The target is the bacterial N-acetyltransferase GCN5.

Target sequence: MYSIEIKAITEIDQQQIDEIMALSAQIPEFDSGYQKQEFERRLTGNACLLLLAFVEGELAGFKLGYALDEQCFYSWLGGVLPDYRSLGLARSMLEAQERWATQAGYKQIQVKTRNQFRSMLNMLISHQYQVVDFRAEPGHIADNRLYLEKSMY

Starting binder sequence: MTIYKYSIDPDKIKAGNTFIVDVLGEDGGVIERFRLYRPASQSPWQVKRDLMDHALAKAQELGEIVRIIMRDERDLKEAVLLISVELLN

In silico complex, binder last:
Amino acid sequence: MYSIEIKAITEIDQQQIDEIMALSAQIPEFDSGYQKQEFERRLTGNACLLLLAFVEGELAGFKLGYALDEQCFYSWLGGVLPDYRSLGLARSMLEAQERWATQAGYKQIQVKTRNQFRSMLNMLISHQYQVVDFRAEPGHIADNRLYLEKSMY
Amino acid sequence: MTIYKYSIDPDKIKAGNTFIVDVLGEDGGVIERFRLYRPASQSPWQVKRDLMDHALAKAQELGEIVRIIMRDERDLKEAVLLISVELLN
Repeated sequence: MYSIEIKAITEIDQQQIDEIMALSAQIPEFDSGYQKQEFERRLTGNACLLLLAFVEGELAGFKLGYALDEQCFYSWLGGVLPDYRSLGLARSMLEAQERWATQAGYKQIQVKTRNQFRSMLNMLISHQYQVVDFRAEPGHIADNRLYLEKSMY
Repeated sequence: MTIYKYSIDPDKIKAGNTFIVDVLGEDGGVIERFRLYRPASQSPWQVKRDLMDHALAKAQELGEIVRIIMRDERDLKEAVLLISVELLN
């Protein structure tokens, strides 16, 4: 039995951005690093939610999103360190994000993923997300980008 | 800031078993107790999700930290799911 803690943070500072970047470097599904300026560009002026998952006190995963407008919340980035997979962290963070978005009054969560990330796609479908669009990558079906949405009512 | 804590042994949340759920307030007193049956169609993670939702609703209703302890009715010596919800200012 593992002790898990998930923290919800709405005021994100530079230290937390540095921690997310460091964590992302250890997640093999992240094929390119985001620059600090990209975080500032997306988060500045928008309501944000950062979820941090800890296992036995160790930071093991994160999920980060921001408001697109008063109705739509965008789930931008997230990941779990390989050594901490199979503990339900990604699912627990998705559920916490949905609770927060509902309580904050958002009507919709938007997310995108690549076709090859089947575990994330399965999790989204099982949580009633619907594929609403895709963008083909010619010659590289695994990289087709899927756009999904869930209505929160 | 909200903090969600849980500890789970999903292998011990067996399909077809009945569990005793205690909901505790900040002083450690049991404020609610009920039985929970896990059908084979429901995963242990869905049980955790439902009880986390229940704990959050109780914490918001009472304005205090709420904990849940779930035990298999056939083995009451150990919890198989522990939940704590803290609504921080």

Every structure and every effect on binding described here is computed, not measured.

## Variant 1: M1F and Y6M

With M1F and Y6M, the predicted affinity falls sharply. In the starting binder's first strand, Met1 rests against target Ala8, while Tyr6 pairs its backbone with target Ile4 and hydrogen-bonds to target Ser92. The variant cannot be placed reliably on the target, so there are no new contacts to read, and neither change can be blamed alone. The starting design remains the current lead.

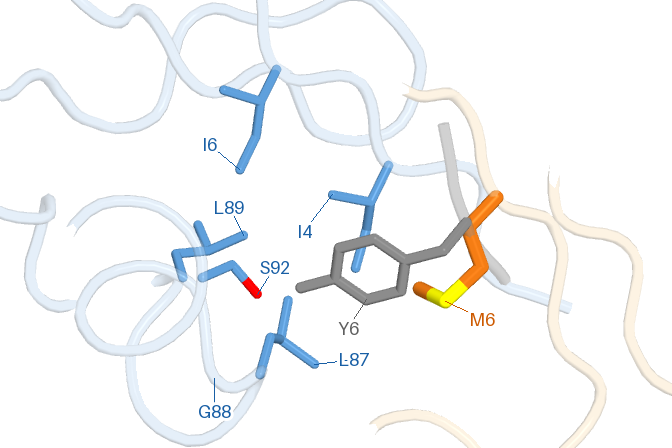
Y6M near target Ile4, Gly88 and Ser92, with the old side chain gray, the new one orange and target residues blue. Each close-up shows one of several predicted models, with close polar atoms joined by dashes; the text counts only contacts that most of the models share.

## Variant 2: S7A

In the S7A variant, the binder's modelled hold is much stronger. Serine and alanine both lie against target Met1, but contacts appear along the strand: binder Met1 meets target Ile9, binder Tyr4 meets target Arg99, and binder Tyr6 hydrogen-bonds to the backbone of target Gly88. Removing a hydroxyl beside a nonpolar methionine may let the whole strand settle more snugly. This becomes the current lead.

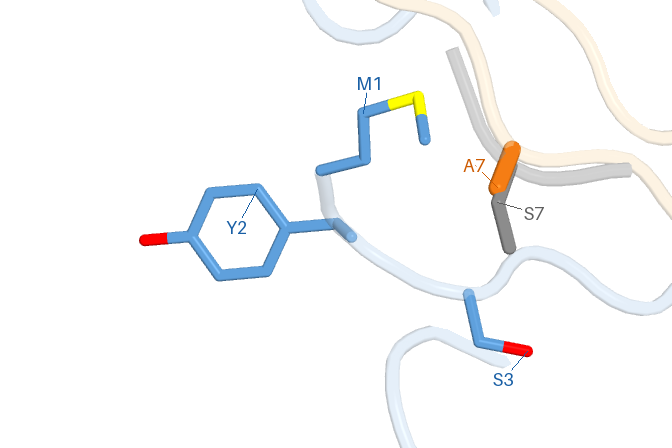
S7A beside target Met1, Tyr2 and Ser3.

## Variant 3: I8K

I8K is predicted to weaken binding greatly. Binder Ile8 only grazes target Met1 and Tyr2, yet with lysine no dependable bound arrangement emerges. Such light contacts do not explain the loss. Perhaps the strand needs a nonpolar side chain here to stay in position. Ile8 is kept.

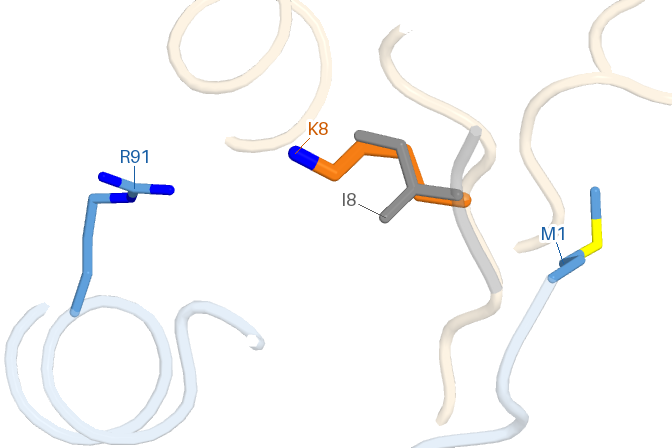
I8K with target Met1 and Arg91.

## Variant 4: Q46D

Next to the current lead, the Q46D variant is expected to bind better. Gln46, in the binder's first helix, has no lasting contact with the target, whereas aspartate forms a salt bridge with target Arg91. That arginine also gains a backbone hydrogen bond with binder Trp45, though it now lies near the positive binder Arg49. The new attractions seem to outweigh any repulsion, and Q46D joins S7A in the current lead.

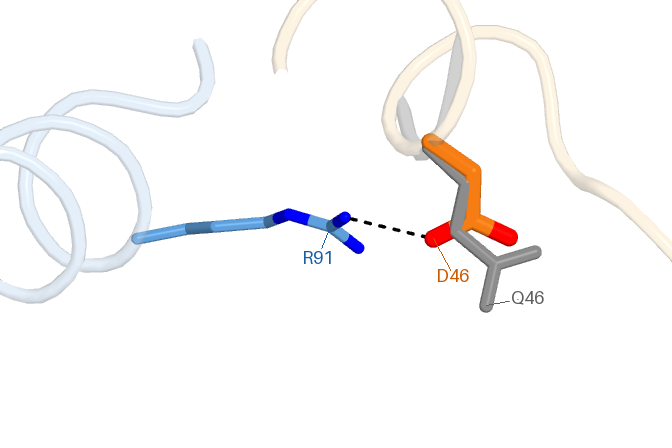
Q46D with target Arg91.

## Variant 5: L56Q

By prediction, L56Q is probably a neutral change. Leu56 in the binder's helix leans on target Arg99, while glutamine hydrogen-bonds to target Arg99 and Gln103. Binder Met52, meanwhile, loses its contact with that arginine. Surface hydrogen bonds compete with water, so they may only repay the lost packing. The change is not carried forward.

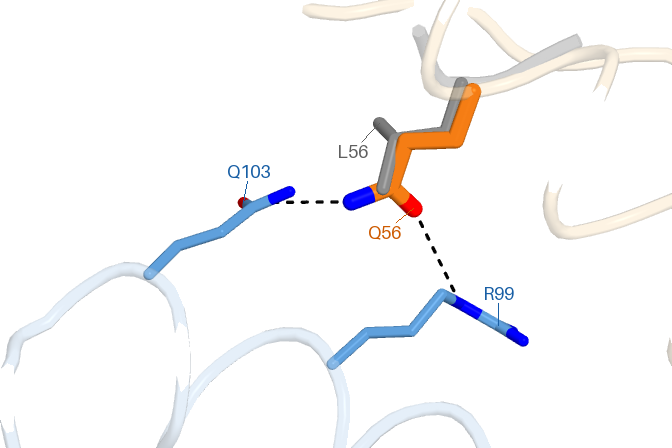
L56Q beside target Arg99 and Gln103.

## Variant 6: Y6N

With Y6N, the computed affinity falls. Asparagine preserves the backbone pairing with target Ile4 but gives up tyrosine's packing against target Ile4 and Ser92, along with its hydrogen bonds to target Leu87, Gly88 and Ser92. The salt bridge from binder Lys48 to target Glu95 also goes. Asparagine is probably too small to fill this space between the target's strand and helix. Tyr6 stays.

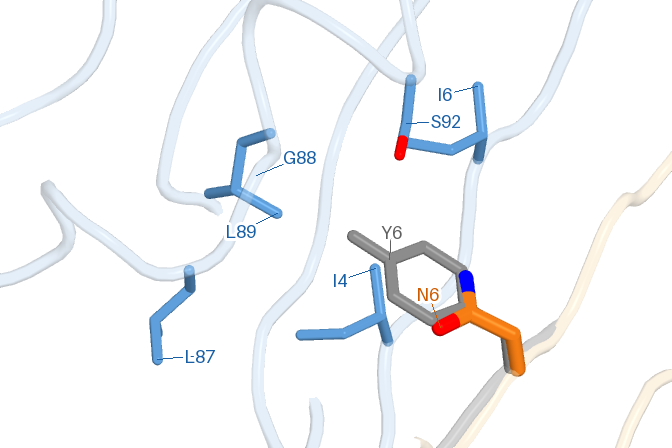
Y6N among target Ile4, Leu87, Gly88 and Ser92.

## Variant 7: W45Q and D53N

In the variant with W45Q and D53N, the predicted hold is about the same. Binder Trp45 covers target Leu87, Gly88 and Arg91, of which glutamine reaches only Arg91. At binder position 53, a salt bridge with target Arg99 gives way to a hydrogen bond and packing. That arginine gains a hydrogen bond with binder Tyr4 but loses binder Met52, and binder Tyr6 drops its bonds to the target's Leu87–Gly88 loop. The lost contacts may be minor, or offset by the gains. Neither change is kept.

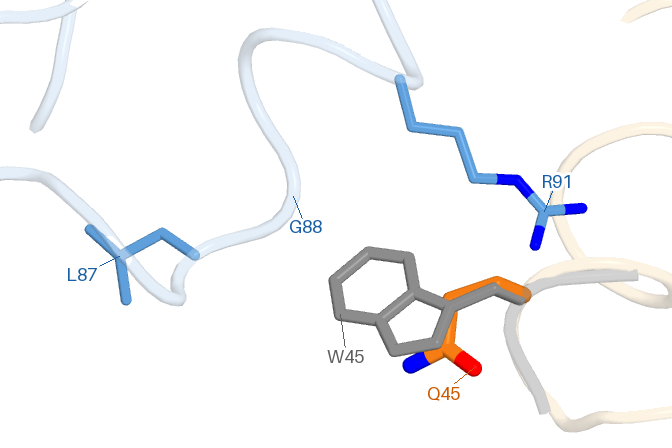
W45Q near target Leu87, Gly88 and Arg91.

## Variant 8: M1Y

M1Y weakens the modelled binding. At the tip of the binder's strand, Met1 nestles against target Lys7 and Ile9, while tyrosine merely brushes target Ala8 and Ile9. A flexible side chain can presumably follow this surface better than a rigid ring. The current lead keeps its methionine.

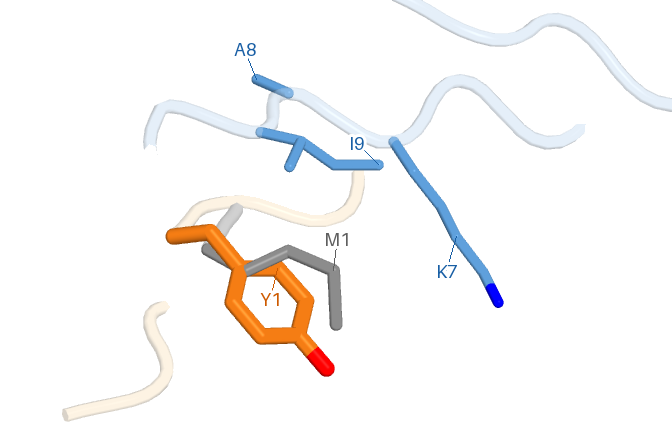
M1Y alongside target Lys7, Ala8 and Ile9.

## Variant 9: Y6F

Compared with the current lead, the Y6F variant is predicted to bind about equally well. Phenylalanine keeps the backbone pairing with target Ile4 and the packing against target Ile4 and Ser92. Lacking a hydroxyl, it loses the hydrogen bonds to target Leu87, Gly88 and Ser92. Read alongside Y6N, this suggests that the ring matters more than those bonds. The current lead is unchanged.

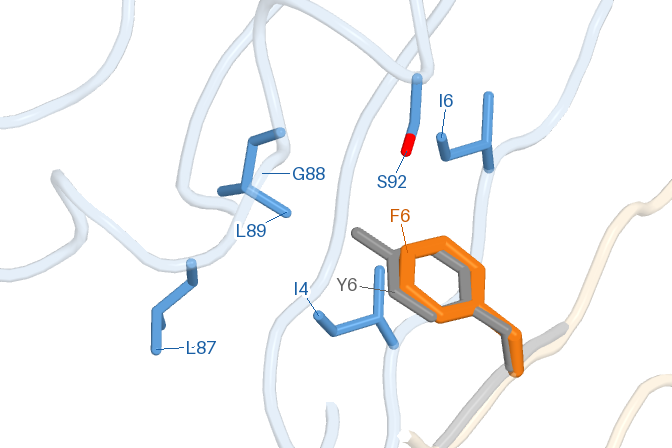
Y6F among target Ile4, Leu87, Gly88 and Ser92.

## Variant 10: I8M

I8M is probably neutral for binding, as computed. Like isoleucine, methionine only skims target Met1 and Tyr2. Binder Tyr6 loses its hydrogen bonds to target Leu87 and Gly88, again at no evident cost. Together with I8K, this suggests that binder position 8 needs nonpolar character more than an exact shape. Ile8 stays.

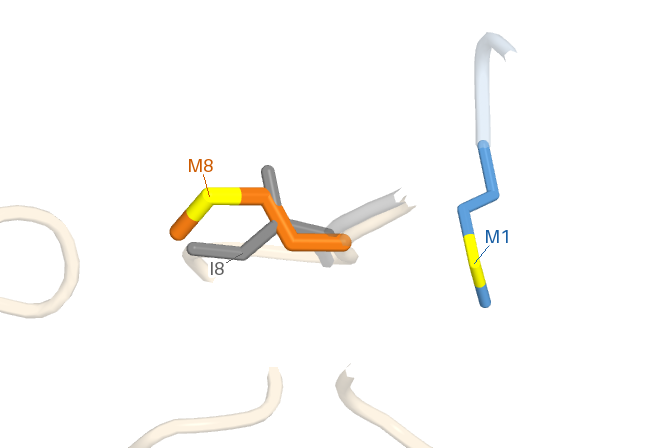
I8M near target Met1.

## Variant 11: I3W

With I3W, the expected affinity drops steeply. Binder Ile3 lies against target Glu5, whereas tryptophan reaches target Ala8, Ala96, Arg99 and Trp100 and pairs its backbone with target Ile6, the partner of binder Tyr4 in the current lead. Binder Thr2 loses its pairing with target Ala8, binder Ile8 gains one with target Tyr2, and binder Tyr4 leaves target Arg99. The strand appears to slip out of register to accommodate the large ring, so new contacts need not mean a better fit. The change is dropped.

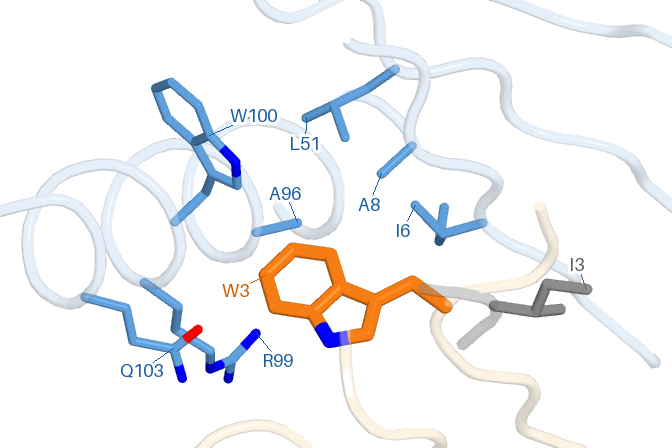
I3W with target Ile6, Ala8, Ala96, Arg99 and Trp100.

## Variant 12: R49P and A79M

In the variant with R49P and A79M, the modelled hold is weaker. Proline at binder position 49 still touches target Glu95, adds a backbone hydrogen bond to target Arg99 and removes a like charge near target Arg91. However, binder Tyr6 and Trp45 lose contacts with the target's Leu87–Gly88 loop. Binder position 79, in a loop, hardly reaches target Met1 with either residue. Proline may distort the binder's helix, but the two changes are not tested apart. Neither is kept.

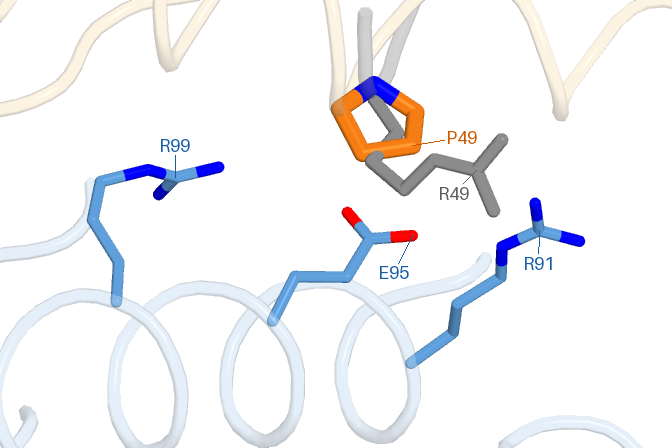
R49P near target Arg91, Glu95 and Arg99.

## Variant 13: Y6F and L56N

Together, Y6F and L56N leave predicted binding much as it is. Phenylalanine again keeps the ring against target Ile4 and Ser92 without the hydroxyl's bonds. Asparagine at binder position 56 touches target Arg99 as leucine does, although binder Met52 loses that contact. This fits the tolerance seen with Y6F and L56Q, and the current lead stands.

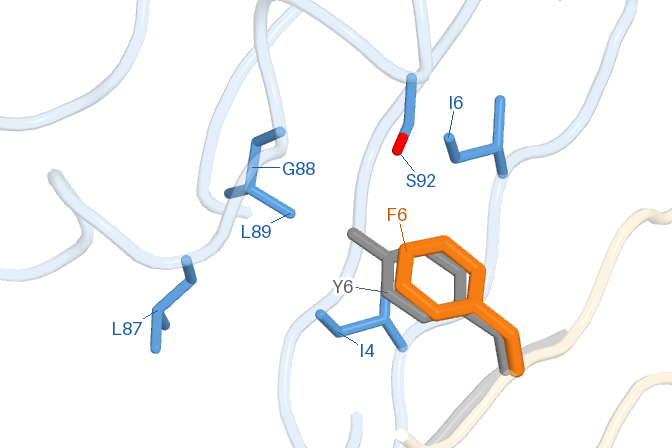
Y6F with target Ile4, Ile6, Leu89 and Ser92.

## Variant 14: A7I

Next to the current lead, the A7I variant is computed to bind worse. Isoleucine touches target Ser3 as well as Met1, but hydrogen bonds disappear between binder Tyr6 and target Gly88, and between binder Trp45 and target Arg91. The branched side chain may prop the strand away from its best position. Since alanine also outperforms serine, the site seems to prefer something both small and nonpolar. Ala7 stays.

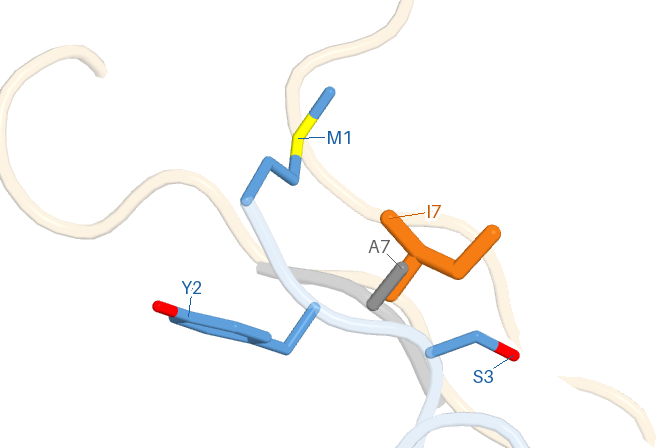
A7I beside target Met1, Tyr2 and Ser3.

## Variant 15: K5R and L82K

By prediction, K5R with L82K probably makes a better binder. Binder Lys5 rests against target Glu5, and arginine keeps that contact while adding a salt bridge, its guanidinium group being well shaped to meet a carboxylate. Binder Ile3 also gains target Lys7. In the binder's fifth strand, Leu82 grazes target Met1, while lysine makes no consistent contact. The salt bridge is a plausible explanation, but no variant isolates either change. Both enter the current lead.

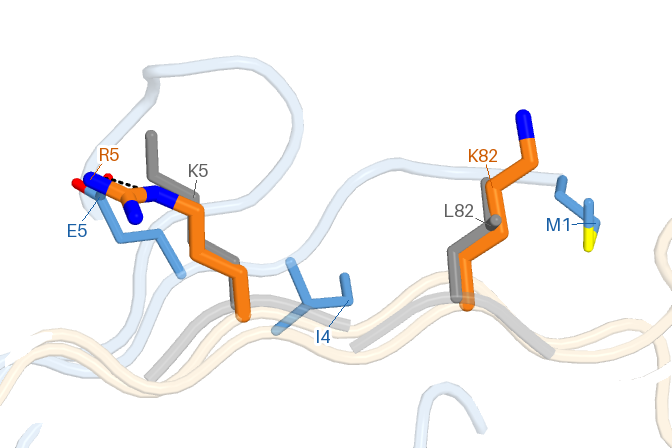
K5R and L82K with target Met1, Ile4 and Glu5.

## Variant 16: R5Y and R49N

With R5Y and R49N, the predicted affinity falls sharply. Tyrosine at binder position 5 loses the salt bridge and only brushes target Ile4 and Glu5, while binder Met1 lets go of target Lys7 and Ile9. Asparagine at binder position 49 looks locally favorable, hydrogen-bonding to target Glu95 and removing a like charge near target Arg91. The contacts point to a loosened strand, though asparagine is also a poor helix former and could share the blame. Both changes are dropped.

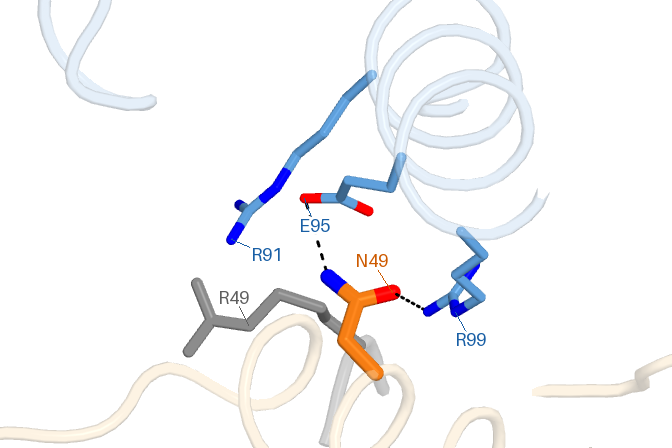
R49N near target Arg91, Glu95 and Arg99.

## Variant 17: Y4A and S43A

In the variant with Y4A and S43A, the computed hold is much weaker. Alanine at binder position 4 still pairs with the backbone of target Ile6 but cannot reach target Ala96 and Arg99 as tyrosine does. Binder Arg49 and Met52 lose contacts with that arginine too. In a binder loop, S43A removes only a glancing contact with target Arg91. The missing ring is the likelier cause, though this pair cannot prove it. The current lead is retained.

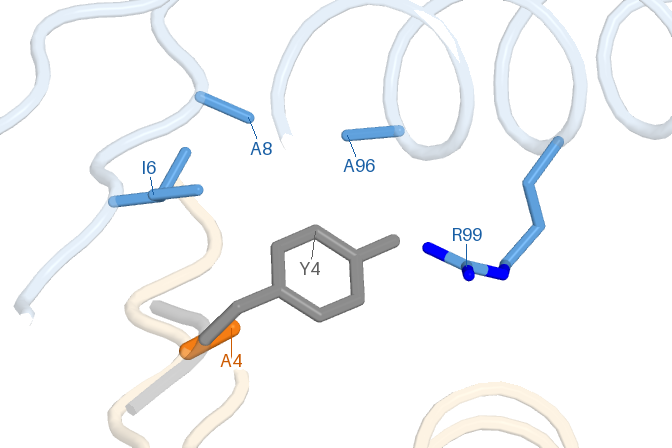
Y4A among target Ile6, Ala8, Ala96 and Arg99.

## The best design and what the target favors

The best design is variant 15, which carries K5R, S7A, Q46D and L82K. It is predicted to bind far better than the start, and its interface is modelled with confidence.

Final binder sequence: MTIYRYAIDPDKIKAGNTFIVDVLGEDGGVIERFRLYRPASQSPWDVKRDLMDHALAKAQELGEIVRIIMRDERDLKEAVLKISVELLN

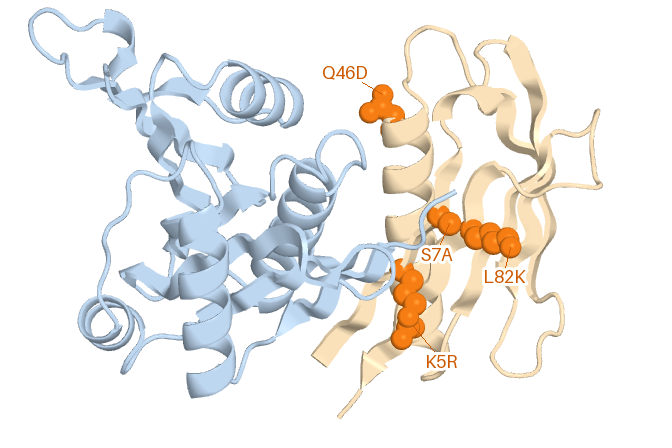
The final complex, with the target pale blue, the binder pale orange and the side chains that differ from the start as orange spheres.

The predictions favor a binder strand whose Thr2, Tyr4 and Tyr6 pair with the backbone of target Ala8, Ile6 and Ile4, respectively. Binder position 6 suits an aromatic ring, with the hydroxyl optional, and position 4 probably needs its ring against the target's helix. Along the same strand, they favor flexible methionine at position 1, isoleucine at 3, alanine at 7 and a nonpolar residue at 8. Arginine at 5, facing target Glu5, is supported only by paired changes.

On the binder's helix, the predictions favor aspartate at position 46, opposite target Arg91. Binder Lys48 pairs with target Glu95 but is never varied. Binder position 56 accepts polar replacements, as do 45 and 53 when changed together.

The changes to avoid, by these predictions, lie mostly in the binder's strand: rings at position 1, tryptophan at 3, a short polar residue at 6, a hydroxyl or extra bulk at 7, and lysine at 8. Alanine at 4, tyrosine at 5 and proline or asparagine at helix position 49 are also suspect, though each is seen only alongside another change.